Scientist: The surface to cover is a largely helical patch of a DUF721 domain-containing protein from the Bacteroidota/Chlorobiota group, with leucines and isoleucines among charged residues.

The target sequence: MAASRKPRSTSKPIGEALEGLIKDLGIEPKLREYEAVLRWEEAVGAHIAKIATAERIQNGVLGVRVTNGTWRYELTLRKKDLIAKLNSALGAEIVKDIRLY

The starting minibinder: SNSEQWKELLRRLRKRFGVEPKPKPDGLKAKSPEEYKERLKEKEKRLEELKKEYEEGKDEMSPRERRIRKRLFNFVEEVIDDRFEIVDEVIRQ

How do they meet?

Colleague: Binder helix 2 lies along target I14, A17, L18, L21 and D24, while helix 3 covers hydrophobic target residues from L18 to L38. All structures and binding effects here are computed, not measured, and may be mistaken. Each candidate edits the reference, the best binder so far, and replaces it only by improving on it.

Scientist: Is binding diminished with E53->D and R64->P?

Colleague: No, it is predicted to be undiminished. The shorter aspartate loses target I14, and proline gives up a faint touch on target E42. Neither contact seems essential.

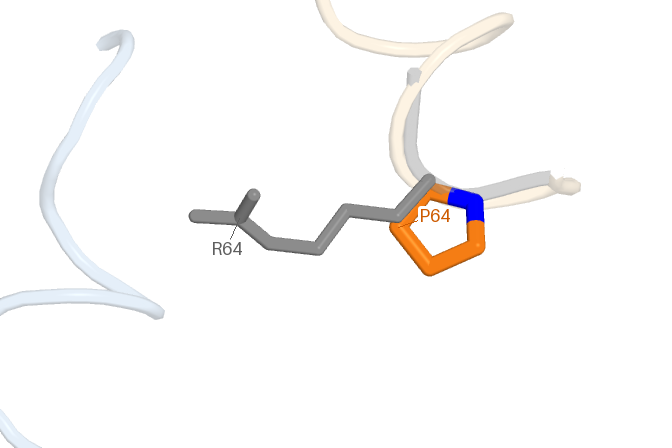
R64->P with the old binder laid onto the new pose; close-ups show old side chains gray, new ones orange and target residues blue, though none is near enough here. Dashes in these pictures mark polar contacts in a single prediction; only those that persist from model to model count as bonds in the text.

Scientist: What do I68->R and V79->Q do to affinity?

Colleague: They raise predicted affinity greatly, making this candidate the reference. In binder helix 3, position 68 goes from no stable contact to a salt bridge with target E35, while glutamine keeps valine's contact with target I27. The charge pair plausibly explains the gain, though neither edit appears alone.

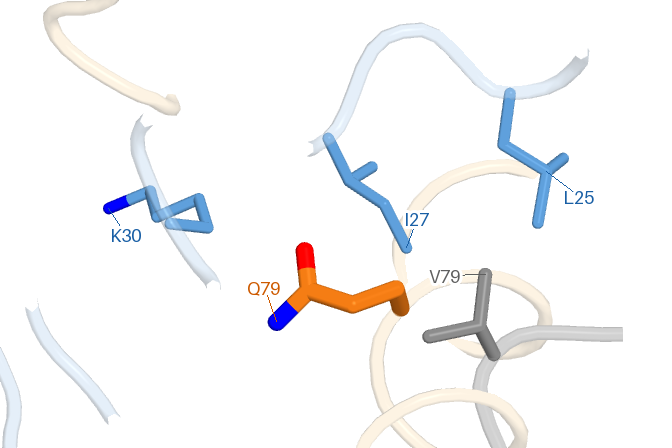
V79->Q beside target L25, I27 and K30.

Scientist: Would L28->R and R71->I disrupt binding?

Colleague: Yes, modelled binding weakens. Binder loop residue 28 lets go of target D24 and L25. Isoleucine at 71 rests against target Y34 and L38, but the hydrogen bonds to target Y34 and V37 disappear.

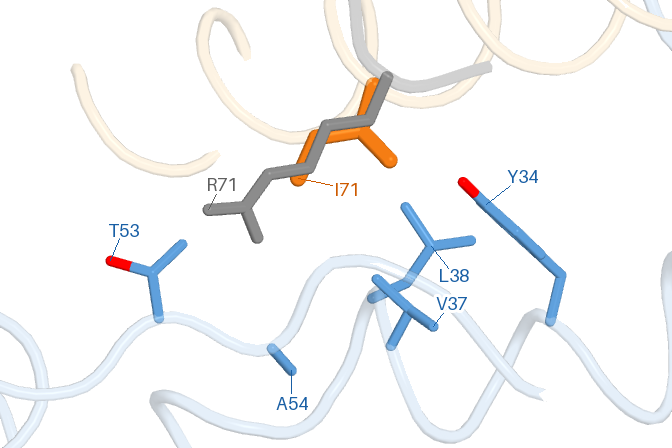
R71->I beside target Y34, V37 and L38.

Scientist: Is binding diminished with R71->V and L72->E?

Colleague: Yes, sharply, in the prediction. Valine loses those same hydrogen bonds. Binder L72 spans target L18 and L38, whereas glutamate keeps only L18, and a charge among leucines is probably costly.

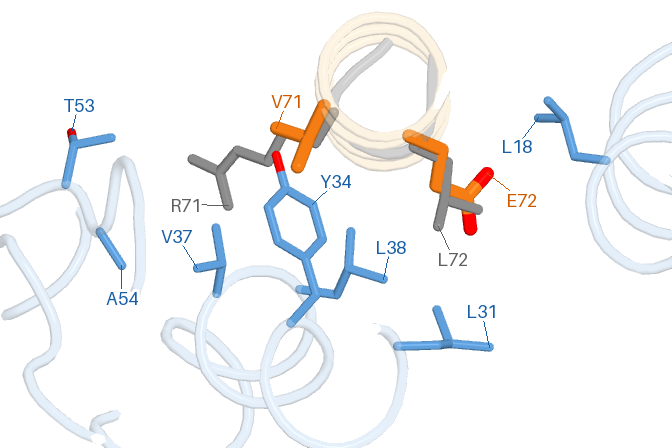
R71->V and L72->E beside target L18, Y34 and L38.

Scientist: What do F17->Y and R71->F do to affinity?

Colleague: They lower computed affinity greatly. In binder helix 1, tyrosine loses phenylalanine's contact with target K30. The new ring at 71 meets target Y34 and L38 without arginine's hydrogen bonds. Either loss could matter.

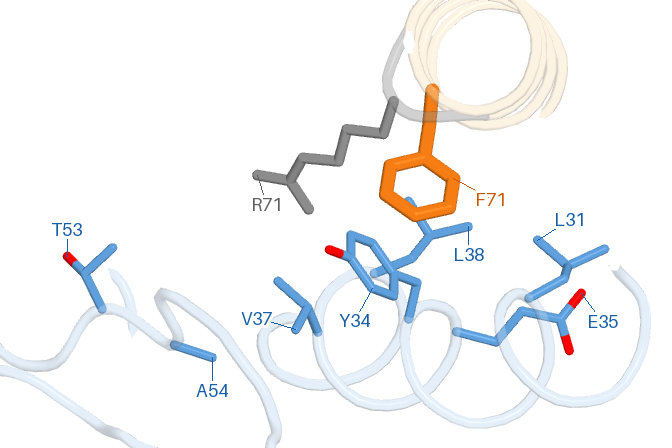
R71->F beside target Y34, V37 and L38.

Scientist: Would L28->W and F75->D disrupt binding?

Colleague: Yes, severely, with no reliable bound arrangement predicted. Binder F75 normally nestles among target I27, K30, L31 and Y34, where a small, charged aspartate likely fits poorly. Tryptophan may also disturb the binder loop's contact with target D24 and L25.

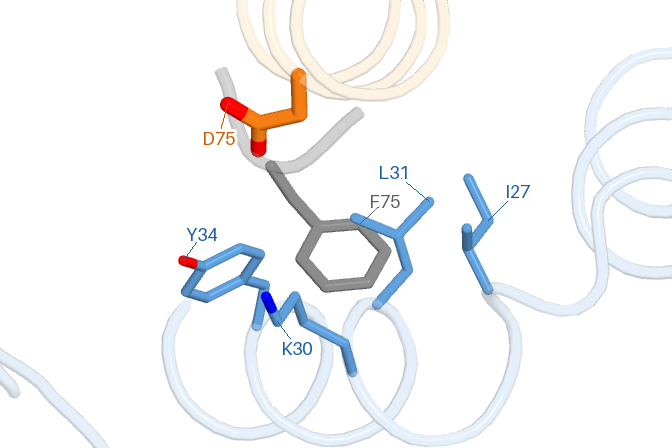
F75->D with target I27, K30, L31 and Y34.

Scientist: Is binding diminished with R71->M and F73->M?

Colleague: No, predicted binding is about level, so the reference stays. Binder M73 retains target L18, while binder M71 trades hydrogen bonds for packing against target V37 and L38. A long, flexible chain may be able to stand in for arginine.

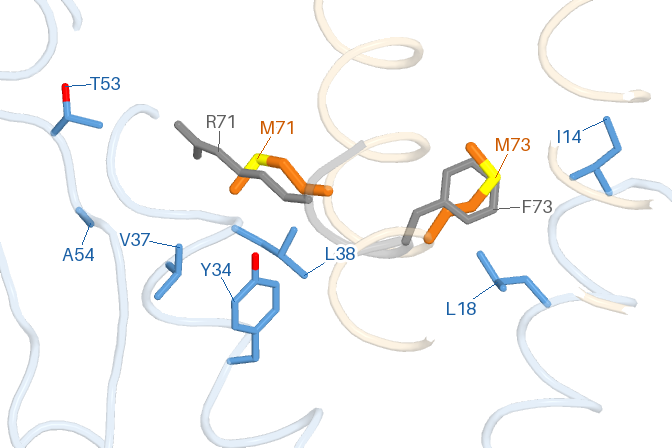
R71->M and F73->M beside target L18, V37 and L38.

Scientist: What do R69->E and Q79->M do to affinity?

Colleague: They lower expected affinity. Binder position 69 only grazes target I14, G15 and L18 with either charge, and methionine keeps target I27 while adding K30. These contacts leave the decline unexplained.

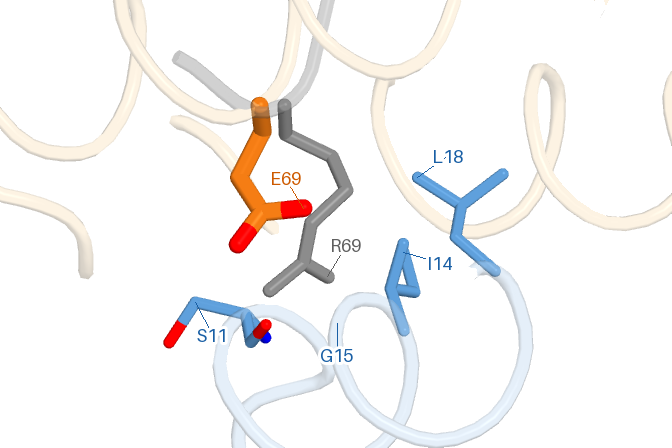
R69->E beside target S11, I14, G15 and L18.

Scientist: Would R71->D and I80->V disrupt binding?

Colleague: Yes, it is predicted to suffer. Aspartate keeps target L38 but loses the hydrogen bonds to target Y34 and V37. Valine still meets target L25, though both shorter side chains probably cover less surface.

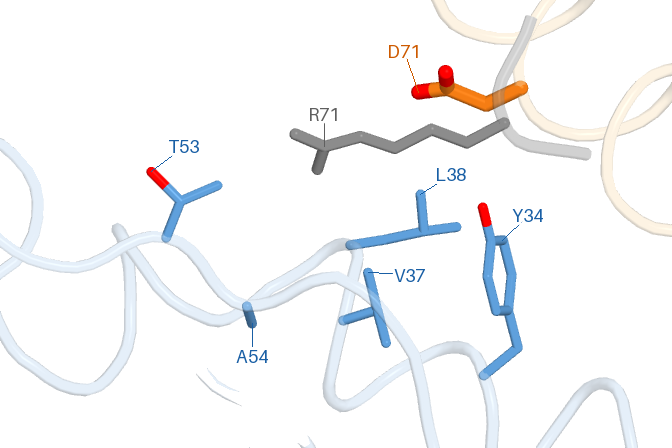
R71->D beside target Y34, V37 and L38.

Scientist: Is binding diminished with R46->G and L50->Y?

Colleague: No, it holds in the model. In binder helix 2, R46 has only glancing contacts to lose. Tyrosine keeps target A17 and L18, adds L21 and hydrogen-bonds to A17's backbone. Lost packing by binder F17, L47 and E53 may offset that.

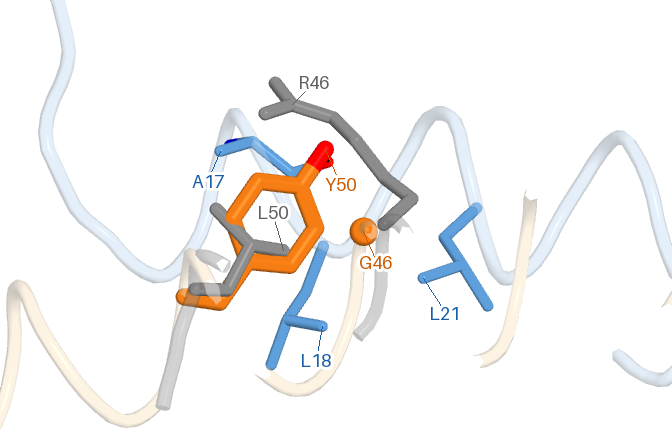
L50->Y and R46->G beside target A17, L18 and L21.

Scientist: What do L50->A and R71->F do to affinity?

Colleague: They reduce predicted affinity. Leucine covers target A17 and L18, but alanine scarcely reaches A17. Phenylalanine again forfeits the hydrogen bonds at 71, so both binder helices may lose grip.

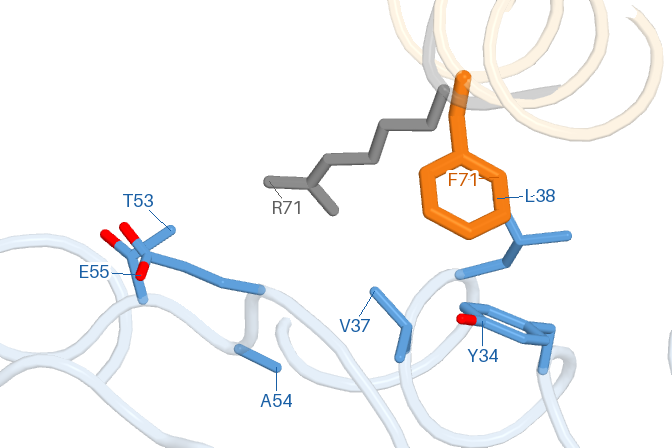
R71->F beside target Y34, V37 and L38.

Scientist: Would V19->M and R83->L disrupt binding?

Colleague: No, predicted binding improves, and this candidate becomes the reference. Binder loop residue 19 shifts from target P29 to G26, where the absence of a side chain may let methionine lie close. Binder position 83 only skims target L25 before and after. The contacts don't establish which edit helps.

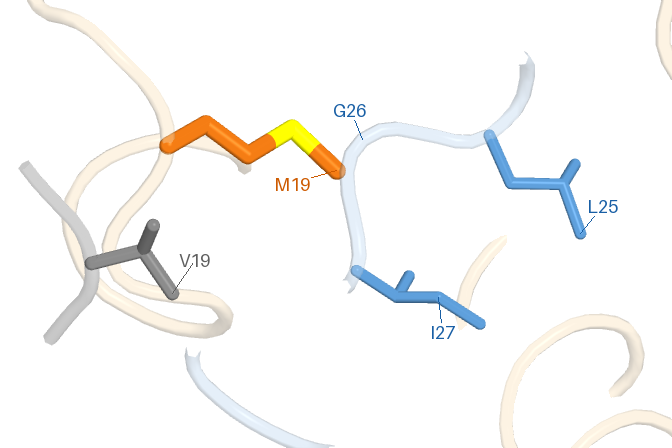
V19->M beside target L25, G26 and I27, with the old binder laid onto the new pose.

Scientist: Is binding diminished with L50->I and F73->I?

Colleague: No, computed binding roughly matches the new reference. Binder I50 preserves packing with target A17 and L18, while binder I73 draws back from L18, suggesting that the ring there is dispensable.

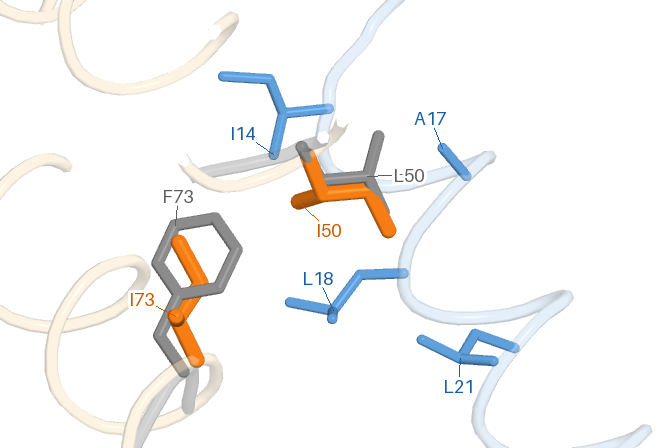
L50->I and F73->I beside target I14, A17, L18 and L21.

Scientist: What do R69->L and F75->I do to affinity?

Colleague: They cut modelled affinity steeply. In this reference, binder R69 hydrogen-bonds to the backbone of target S11, which leucine's side chain cannot do. Isoleucine at 75 keeps target Y34 and gains L38 but leaves I27, K30 and L31, presumably lacking the ring's breadth.

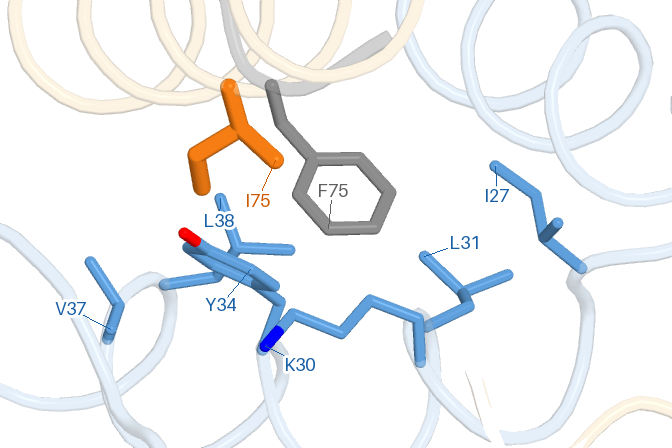
F75->I with target I27, K30, L31, Y34 and L38.

Scientist: Would F17->K and V76->W disrupt binding?

Colleague: Yes, drastically; the prediction yields no dependable complex. Binder V76 sits against target I22, where tryptophan may be too bulky. Lysine also removes the binder ring that lies on target I27 and K30.

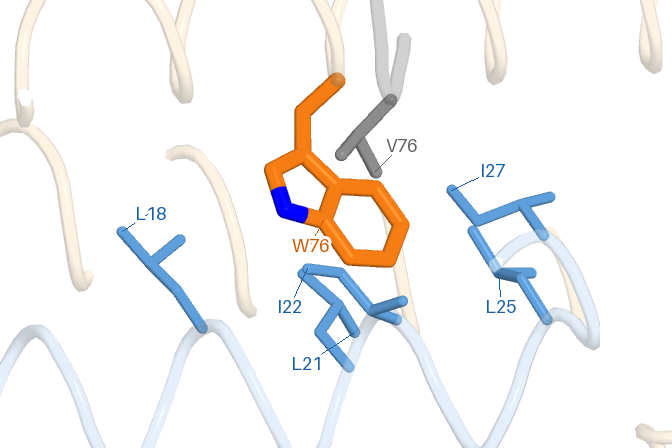
V76->W with target L18, L21, I22, L25 and I27.

Scientist: Is binding diminished with E65->N and R71->H?

Colleague: Yes, according to the prediction. Binder position 65 has no lasting contact either way. Histidine keeps target L38 and gains a backbone hydrogen bond to Y34 that this reference lacks, so the contacts offer no clear cause.

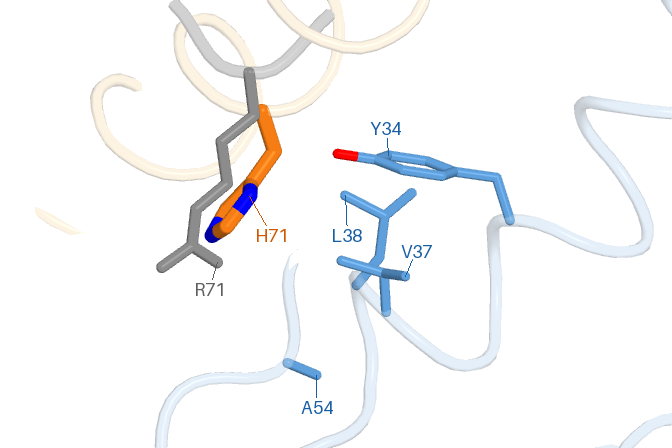
R71->H beside target Y34, V37 and L38.

Scientist: What do L28->E and G57->A do to affinity?

Colleague: Nothing meaningful; predicted affinity holds steady. Glutamate loses leucine's contact with target D24, and alanine in binder helix 2 newly brushes target T10 and I14. Both positions look peripheral.

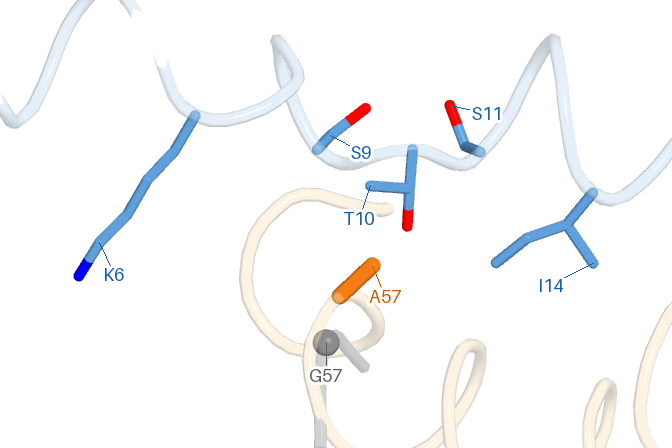
G57->A beside target T10, S11 and I14.

Scientist: Would K24->D and R69->L disrupt binding?

Colleague: Yes, expected binding falls. Binder loop position 24, previously without a steady partner, now puts a negative charge near target D24. Leucine keeps target I14 but loses the hydrogen bond to S11. Repulsion and the missing bond could both contribute.

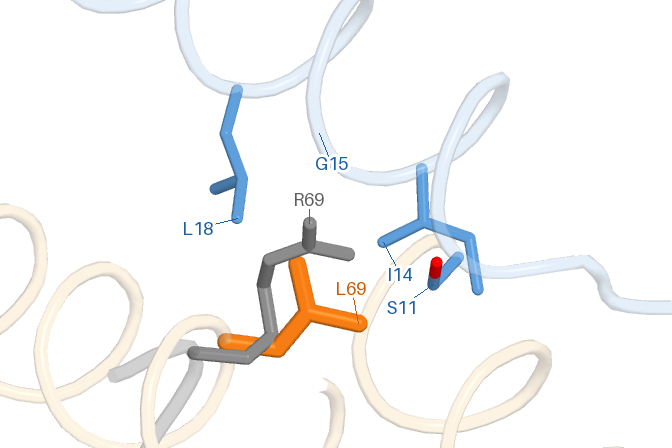
R69->L beside target S11, I14, G15 and L18.

Scientist: Which design comes out best overall?

Colleague: The one carrying I68->R, V79->Q, V19->M and R83->L, predicted to bind far better than the start.

Its sequence: SNSEQWKELLRRLRKRFGMEPKPKPDGLKAKSPEEYKERLKEKEKRLEELKKEYEEGKDEMSPRERRRRKRLFNFVEEQIDDLFEIVDEVIRQ

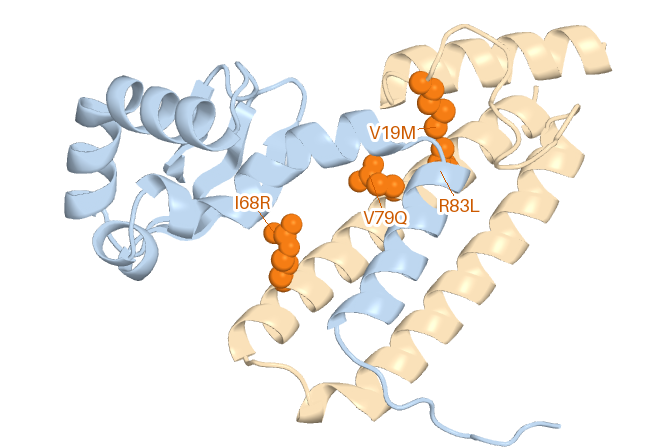
The final complex, target pale blue and binder pale orange, with side chains that differ from the start as orange spheres.

Scientist: What does this target want from a binder?

Colleague: The predictions favor a hydrophobic face on binder helix 3: a ring at 75 for target I27, K30, L31 and Y34, leucine at 72 for target L18 and L38, and compact valine at 76 for target I22. Around it, they favor arginines at 68 and 69 for target E35 and the S11 backbone, and long, flexible arginine or methionine at 71. Binder Q79, M19 and L83 belong to favorable pairs, while positions 50 and 73 tolerate other sizable hydrophobic residues.

Paired edits make individual blame uncertain, but the predictions discourage acidic residues at binder 72 and 75, bulk at 76, short, branched or ring side chains at 71, and negative charge at binder 24 near target D24.